Client: A glutamate stands out on one helix of my target, ringed in the starting model by the binder's serines and greasy side chains. The target is a helix-turn-helix domain protein from Actinomycetes, possibly just one domain of it, and the binder is a nanobody.

Target: MDTRITPAVVPERHLYRIPEAIRLLSMSRSVIYEQIRAGRLATVKQGRTRLVPAIAINQYVELLMSESGGSYGEAA

Starting nanobody: QVKLEESGGGLVQAGRSLRLSCAASEHTDSFLAMGWFRQAPGKERESVAVIFSIGDSTSYADSVKGRFTISRDNAKKTLYLQMNSLKPEDTAVYYCAALDFGPSGGISWGQGTQVTVSS

Predicted starting complex, target first:
């Protein structure tokens, strides 16, 4: 019953490592990689290391908000 | 569940200004992002302005850049949208939204406030 992951304190950075992105987004590692593969979460490589730019996290968050908004008003 | 309540909408003449407020039940820096969205009749809801916790950065729709400013006051639990140089095309219901932490990835929406800009 691990339905909620409390993020650890993540220092603000320009580039995040995948474990940090997992904590910030409260998503599993496999979900994060699915989103990267789908082109929804942008990354950069430094050698073999995959990093997530801060701007990519923000763009992904905005994408999530836009998708849940749709063309209908939300029930309240 | 986070509660959001918009205010400040109304009927205004083109070229004038309005300031929208969104009162939240939680501190505004508790979310990954907060933002303003709008929906005009017969159109899809669109993003207007978003403020992000990471970098305290902002994003604006091209159609509102230079005219609208998103801001927040964490102590007052309030998100703002300053709308200057309003145009008839800005007529819509404006919604406040917040995205919080958690496996549900929950987004909360306000009830909306109508903004009508007469030419």
């Amino acid at each position: 019953m691990d339905t909620r992951i409390t993020p650890a304190v993540v220092p603000e950075r320009h580039l995040y490592r995948i474990p940090e992105a997992i904590r910030l987004l409260s998503m599993s590692r496999s979900v994060i990689y699915e989103q990267i593969r789908a082109g929804r979460l942008a990354t950069v490589k430094q050698g073999r290391t995959r990093l997530v730019p801060a701007i990519a996290i923000n763009q992904y968050v905005e994408l999530l908000m836009s998708e849940s908004g749709g063309s209908y008003g939300e029930a309240a | 569940q986070v509660k959001l309540e918009e205010s400040g909408g109304g009927l205004v003449q083109a070229g004038r200004s309005l300031r929208l407020s969104c009162a939240a039940s939680e501190h505004t820096d508790s979310f990954l992002a907060m933002g303003w969205f709008r929906q005009a009749p017969g159109k899809e809801r669109e993003s207007v302005a978003v403020i992000f916790s990471i970098g305290d950065s902002t994003s604006y729709a091209d159609s509102v850049k230079g005219r609208f400013t998103i801001s927040r006051d964490n102590a007052k639990k309030t998100l703002y949208l300053q709308m200057n140089s309003l145009k008839p095309e800005d007529t819509a219901v404006y919604y406040c939204a917040a995205l919080d932490f958690g496996p549900s990835g929950g987004i909360s929406w306000g009830q909306g406030t109508q903004v009508t800009v007469s030419s």

Consultant: That is target Glu62, numbering sequentially along each chain rather than by an antibody scheme. Every structure and outcome here is computed, and none is measured. Each trial is compared with the parent, the best design so far.

Client: Trial 1 makes F52L and F101P. Binder Phe52, in CDR2, rests on target Asn58, Val61 and Glu62; Phe101, in CDR3, on target Pro7. How is the favourability of binding affected?

Consultant: It is predicted to fall steeply, and no reliable pose emerges. Losing either ring could be responsible.

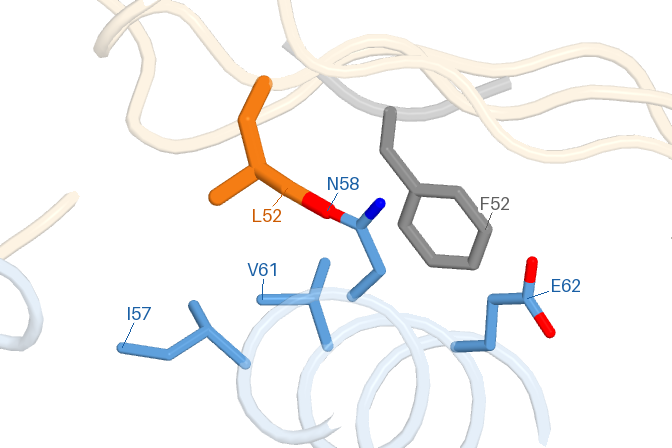
F52L beside target Asn58, Val61 and Glu62, with the old side chain gray, the new one orange and target residues blue. Throughout, dashed lines are the polar contacts of just the one model drawn; the description keeps to bonds found in a majority of the models.

Client: Trial 2 makes L32M and A98V. Binder Leu32, in CDR1, lies against target Val61, and Ala98 grazes target Met65. Is binding tighter or looser?

Consultant: Neither; it is predicted to be about the same, so the parent stays. The pose shifts, but both new residues keep those partners. Methionine, similarly greasy, seems an adequate substitute for leucine.

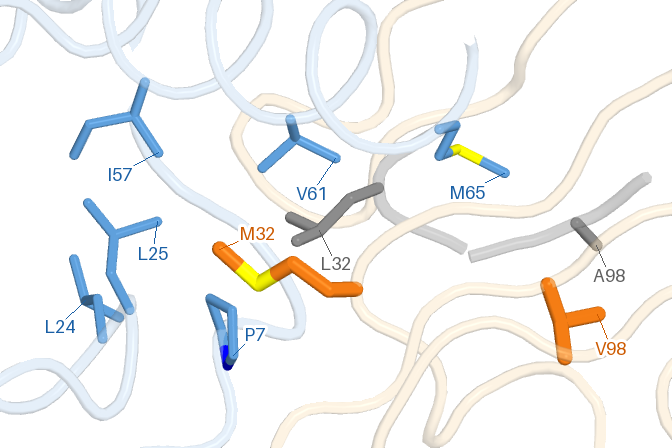
L32M and A98V with target Leu25, Val61 and Met65.

Client: Trial 3 is D100L. Binder Asp100 has no lasting contact with the target. Does this impair binding?

Consultant: No, predicted binding is left intact, without improving. The pose moves, but leucine finds no partner either, which probably explains the indifference.

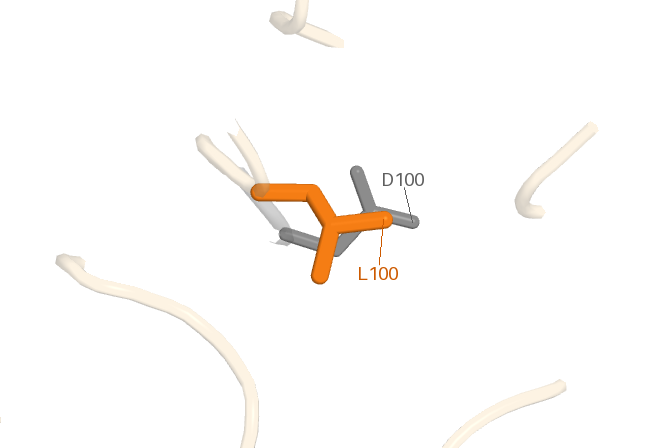
D100L, with no target residue near enough to draw.

Client: Trial 4 pairs F52R with A98V, at the ring over target Asn58, Val61 and Glu62 and the alanine near target Met65. What happens to favourability?

Consultant: It drops sharply in the prediction, leaving no trustworthy pose. A98V was tolerated in trial 2, so I suspect the arginine, despite the acidic glutamate nearby.

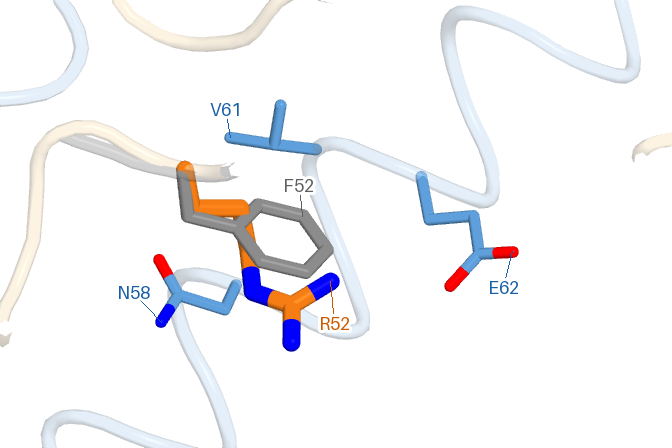
F52R, laid onto the earlier design's pose, with target Asn58, Val61 and Glu62.

Client: Trial 5 is I107E. Binder Ile107, in CDR3, leans on target Met65 and Ser68. Tighter or looser?

Consultant: About as tight, by prediction, so it is not kept. In a shifted pose, glutamate hydrogen-bonds to target Ser68 and the Met65 backbone. Polar contacts apparently can replace packing at this helix end.

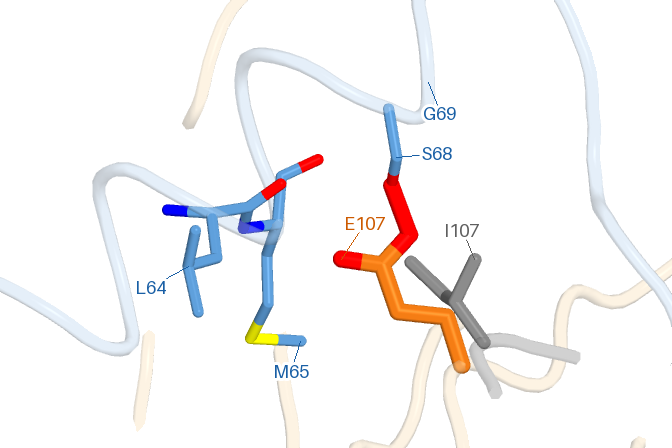
I107E with target Met65 and Ser68.

Client: Trial 6 is G55L. Binder Gly55, in CDR2, makes a backbone hydrogen bond to target Glu12. Is binding impaired?

Consultant: No, predicted binding improves, and this becomes the parent. Leucine keeps that bond and packs against target Ala54, plausibly covering surface that glycine left bare. The pose also shifts, and the backbone of binder Phe101 bonds to target Ser26.

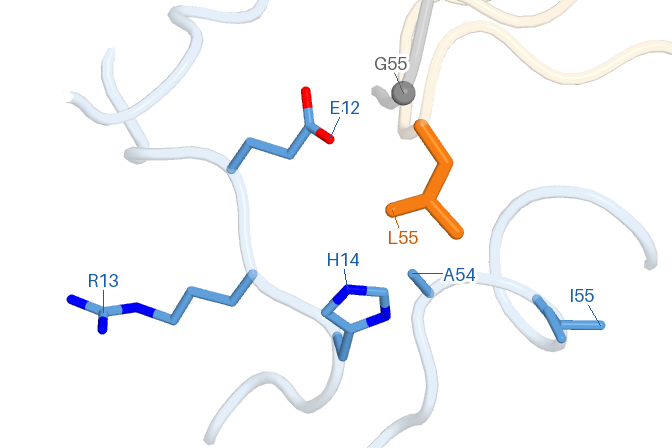
G55L with target Glu12, His14 and Ala54.

Client: Trial 7 makes F101H and P103G. Besides that bond, binder Phe101 now packs against target Leu25, Ser26 and Leu64; Pro103 has no steady partner. How does favourability respond?

Consultant: It goes up in the prediction, and both changes carry forward. His101 and Gly103 only skim the target around Leu25, but binder Leu32 gains packing on that leucine, and binder Ile54 on target Tyr16. A slimmer, more flexible CDR3 may let its neighbours settle, though neither change is tested alone.

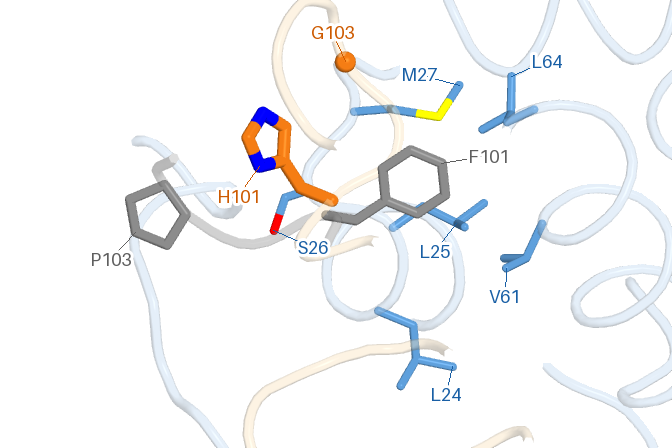
F101H and P103G with target Leu25, Ser26, Met27 and Leu64.

Client: Trial 8 makes G103P and I107T. Binder Gly103 brushes target Leu25 and Met27, while Ile107 still sits on target Met65 and Ser68. Tighter or looser?

Consultant: Much looser, the prediction says. Pro103 packs against target Met27 and Thr107 bonds to target Ser68, but binder Ile54 loses its packing on target Ala54 and its backbone bond to Asn58. Loop stiffening may be the cause, though this pair cannot settle that.

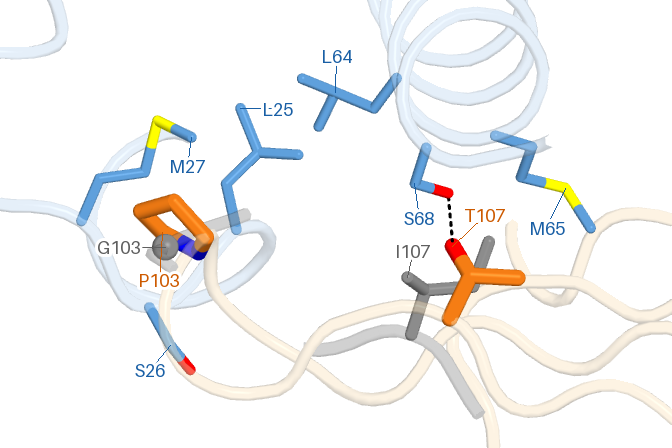
G103P and I107T with target Met27, Met65 and Ser68.

Client: Trial 9 combines L99R with I107T. Binder Leu99 packs against target Val61, Leu64 and Met65, and Ile107 against Met65 and Ser68. Does this impair binding?

Consultant: No, it is predicted to improve binding, giving a new parent. Arg99 keeps leucine's partners, presumably through its long hydrocarbon stem, and Thr107 packs and hydrogen-bonds with target Ser68. Some CDR2 packing is lost, including binder Phe52 on target Val61. Credit cannot be divided, but proline now looks the likelier culprit in trial 8.

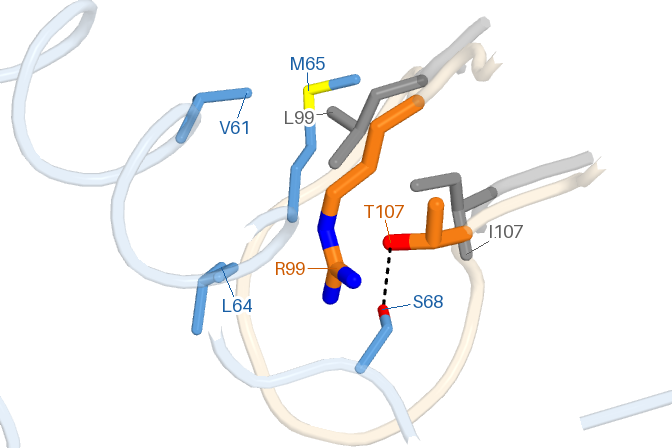
L99R and I107T with target Val61, Leu64, Met65 and Ser68.

Client: Trial 10 makes R99L and G102Y. Binder Arg99 covers that same greasy patch, and Gly102 bonds backbone to backbone with target Leu25. How is favourability affected?

Consultant: It is computed to go far down. The pose shifts, Leu99 misses target Val61, and Tyr102 holds no steady contact. Leucine served in earlier parents, so I suspect tyrosine's bulk prevents the close backbone approach.

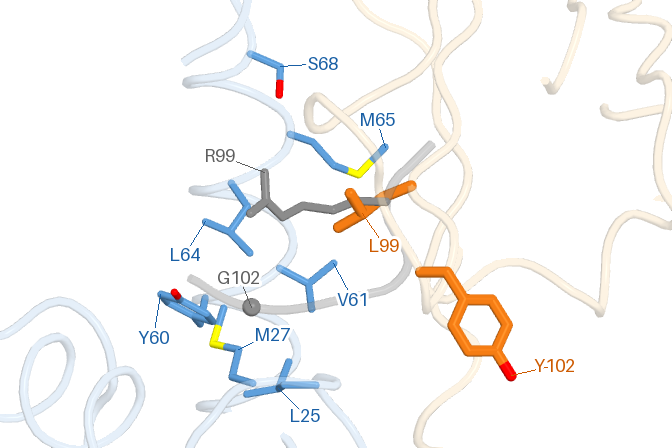
R99L and G102Y with target Leu25, Val61, Leu64 and Met65.

Client: Trial 11 makes L32N and D56R. Binder Leu32 packs against target Leu25 and Val61, and Asp56 forms a salt bridge with target Arg4. Tighter or looser?

Consultant: Far looser, as modelled. Asn32 merely grazes target Leu24, and Arg56 target Val10. In the shifted pose, binder Ile54 loses target Ala54, Ile57 and Asn58. Removing a greasy contact and putting a positive charge near an arginine could each be costly.

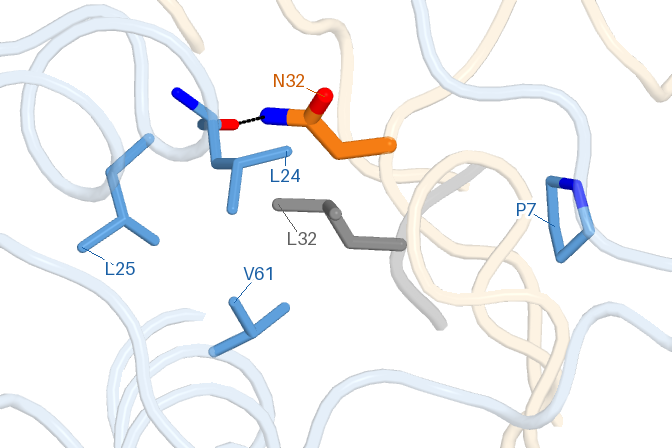
L32N with target Leu24, Leu25 and Val61.

Client: Trial 12 makes S53I and G102F. Binder Ser53 lightly touches target Arg4, Ile5 and Glu12, and Gly102 has its backbone bond to target Leu25. Is binding impaired?

Consultant: Yes, predicted binding is badly impaired. Ile53 finds no partner, Phe102 just brushes target Ser26, and binder Ile54 slips again as the pose moves. Either position may lack room for a larger residue.

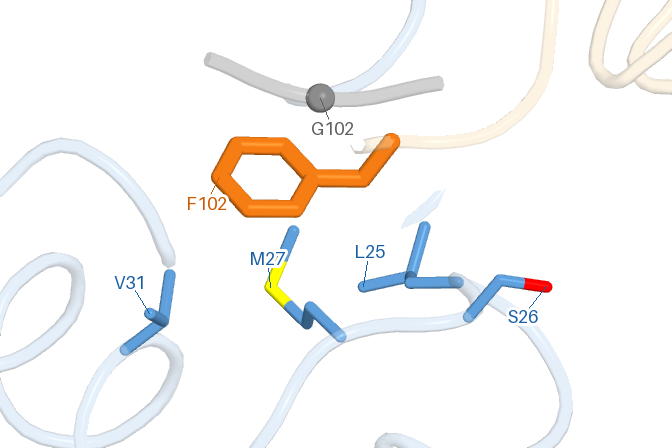
G102F, with the old binder laid onto the new pose, beside target Leu25, Ser26 and Met27.

Client: Trial 13 is H101Y. Binder His101 only skims target Leu25, Ser26 and Leu64. What happens to favourability?

Consultant: It goes down in the prediction. Tyrosine packs against target Pro7 and Leu24, and its backbone bonds to Ser26. However, binder Leu32 and Gly102 lose target Leu25, and Thr107 loses its bond to target Ser68. The larger ring seems to gain contacts at its neighbours' expense.

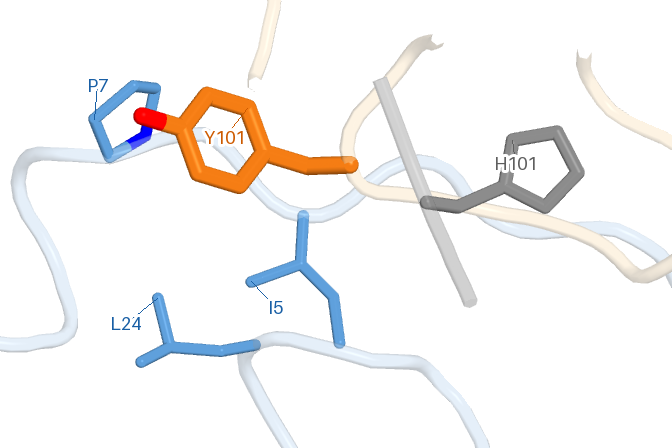
H101Y, with the old binder laid onto the new pose, beside target Ile5, Pro7 and Leu24.

Client: Trial 14 makes S53T and A97Y. Binder Ser53 lies lightly against target Arg4, Ile5 and Glu12, and Ala97 grazes target Met65. Tighter or looser?

Consultant: It is expected to be much looser. Thr53 has no steady contact. Tyr97 packs against target Met65, but binder Ser47 and Val50 let go of target Glu62. The ring may wedge the surfaces apart, though threonine could share the blame.

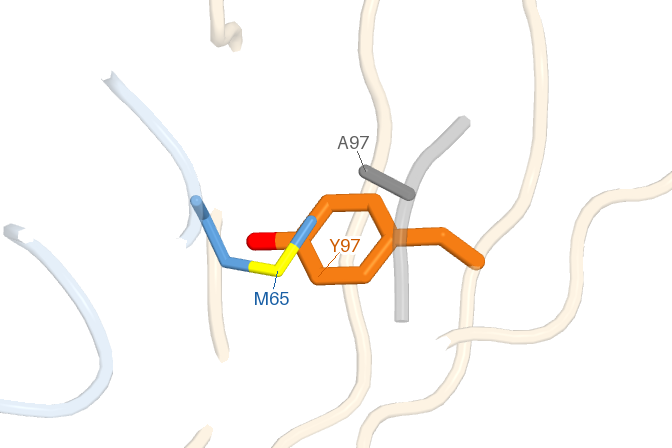
A97Y with target Met65.

Client: Trial 15 is F52T. In this parent, binder Phe52 rests on target Asn58 and Glu62. Does it impair binding?

Consultant: Yes, severely, according to the prediction. Threonine packs against target Val61 instead, the pose shifts, and binder Ile54 loses target Ala54, Ile57 and Asn58. This change stands alone, suggesting that the broad ring helps hold CDR2 in position.

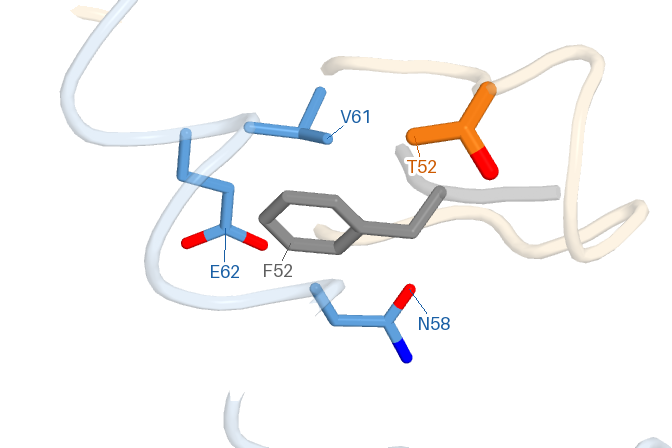
F52T with target Asn58, Val61 and Glu62.

Client: Trial 16 makes F52M and D56S, replacing that ring and the binder aspartate paired with target Arg4. How does favourability respond?

Consultant: The predicted fall is large. Met52 reaches target Ile57, Asn58 and Val61, but Ser56 holds nothing, and the shifted pose dislodges binder Ile54 again. A flexible chain may be a poor stand-in for a flat ring, though the missing salt bridge clouds that reading.

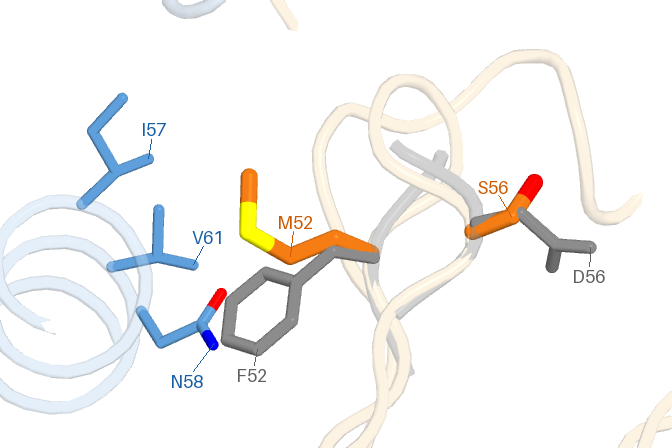
F52M and D56S, with the old binder laid onto the new pose, beside target Ile57, Asn58 and Val61.

Client: Trial 17 makes L32H and D56N. Binder Leu32 spans target Leu25 and Val61, and Asp56 pairs with target Arg4. Tighter or looser?

Consultant: Far looser, by prediction. His32 keeps target Leu25 and bonds to the Leu24 backbone, but misses Val61. Asn56 has no partner, and binder Ile54 loses the same contacts. Asparagine resembles aspartate in shape, so the charge may matter, but histidine could equally be responsible.

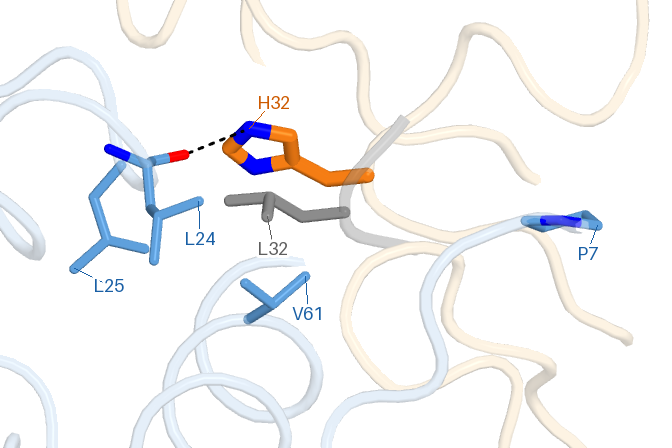
L32H with target Leu24, Leu25 and Val61.

Client: Trial 18 is L32P, at the same binder leucine between target Leu25 and Val61. Is binding impaired?

Consultant: Yes, the modelled loss is large. Proline keeps no steady contact, the pose shifts, and binder Gly102 loses its bond to target Leu25. Proline probably lacks the reach and may also distort CDR1.

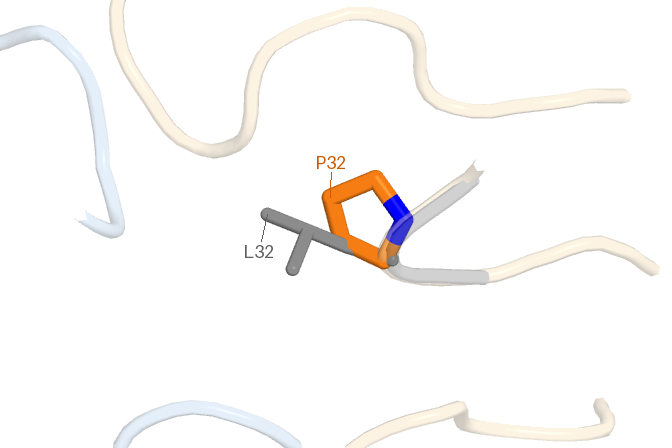
L32P, with the old binder laid onto the new pose and no target residue near enough to draw.

Client: Trial 19 is S53F, at the binder serine just touching target Arg4, Ile5 and Glu12. How is favourability affected?

Consultant: It goes down steeply in the prediction. The ring finds no steady partner. Binder Leu55 gains target Tyr16 and Ile57, but Ile54 loses Ala54, Ile57 and Asn58. As with the other substitutions here, anything bigger than serine may unsettle the loop.

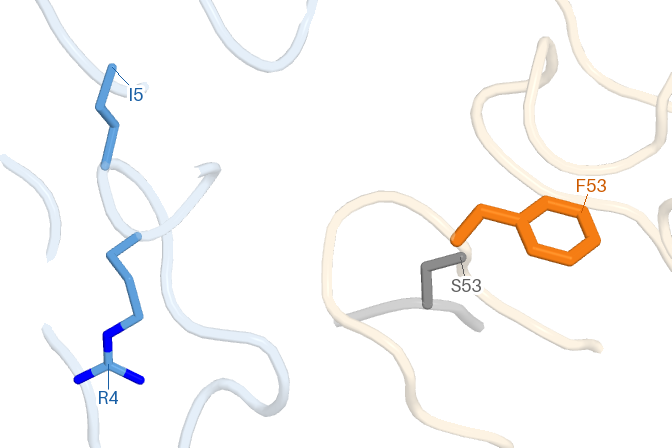
S53F with target Arg4 and Ile5.

Client: Which design is best overall?

Consultant: The one from trial 9, carrying G55L, L99R, F101H, P103G and I107T. It is predicted to bind far better than the start, with a confidently modelled interface.

Final nanobody: QVKLEESGGGLVQAGRSLRLSCAASEHTDSFLAMGWFRQAPGKERESVAVIFSILDSTSYADSVKGRFTISRDNAKKTLYLQMNSLKPEDTAVYYCAARDHGGSGGTSWGQGTQVTVSS

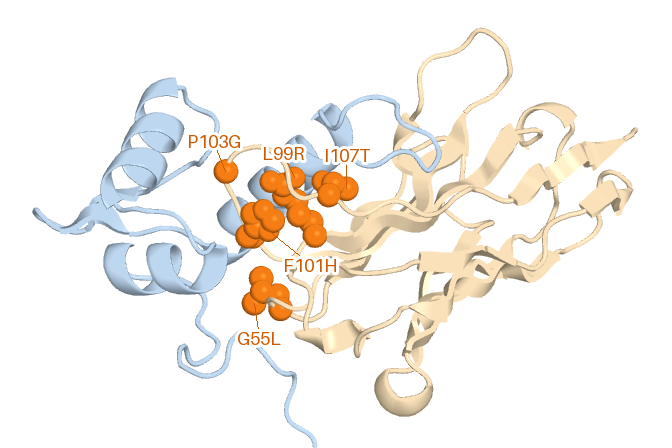
The final complex, target pale blue and binder pale orange, with side chains that differ from the start as orange spheres.

Client: What does this target want from a binder?

Consultant: The predictions favor a well-seated CDR2 against the target helix from Ala54 to Glu62. That means phenylalanine at binder position 52, a small serine at 53, leucine at 55, and probably aspartate at 56 facing target Arg4. Binder Ile54 is never changed, but it loses contacts in many of the large declines. Binder Ser47 and Ser59 supply hydrogen bonds to target Glu62, and Ser57 to Asn58.

The target's greasy Leu25, Val61, Leu64 and Met65 appear to suit a hydrophobic side chain at binder position 32 and a long one, such as arginine, at 99. In CDR3, the predictions also favor histidine over tyrosine at 101, glycines at 102 and 103 near the target's Leu25 loop, and a hydrogen-bonding threonine at 107 beside target Ser68, although several of these preferences rest on paired changes.

They disfavor replacing binder Phe52, removing the charge at 56, putting proline or polar residues at 32, and adding bulk at 53, 97 or 102. Above all, avoid gaining a local contact by unseating the neighbouring residues.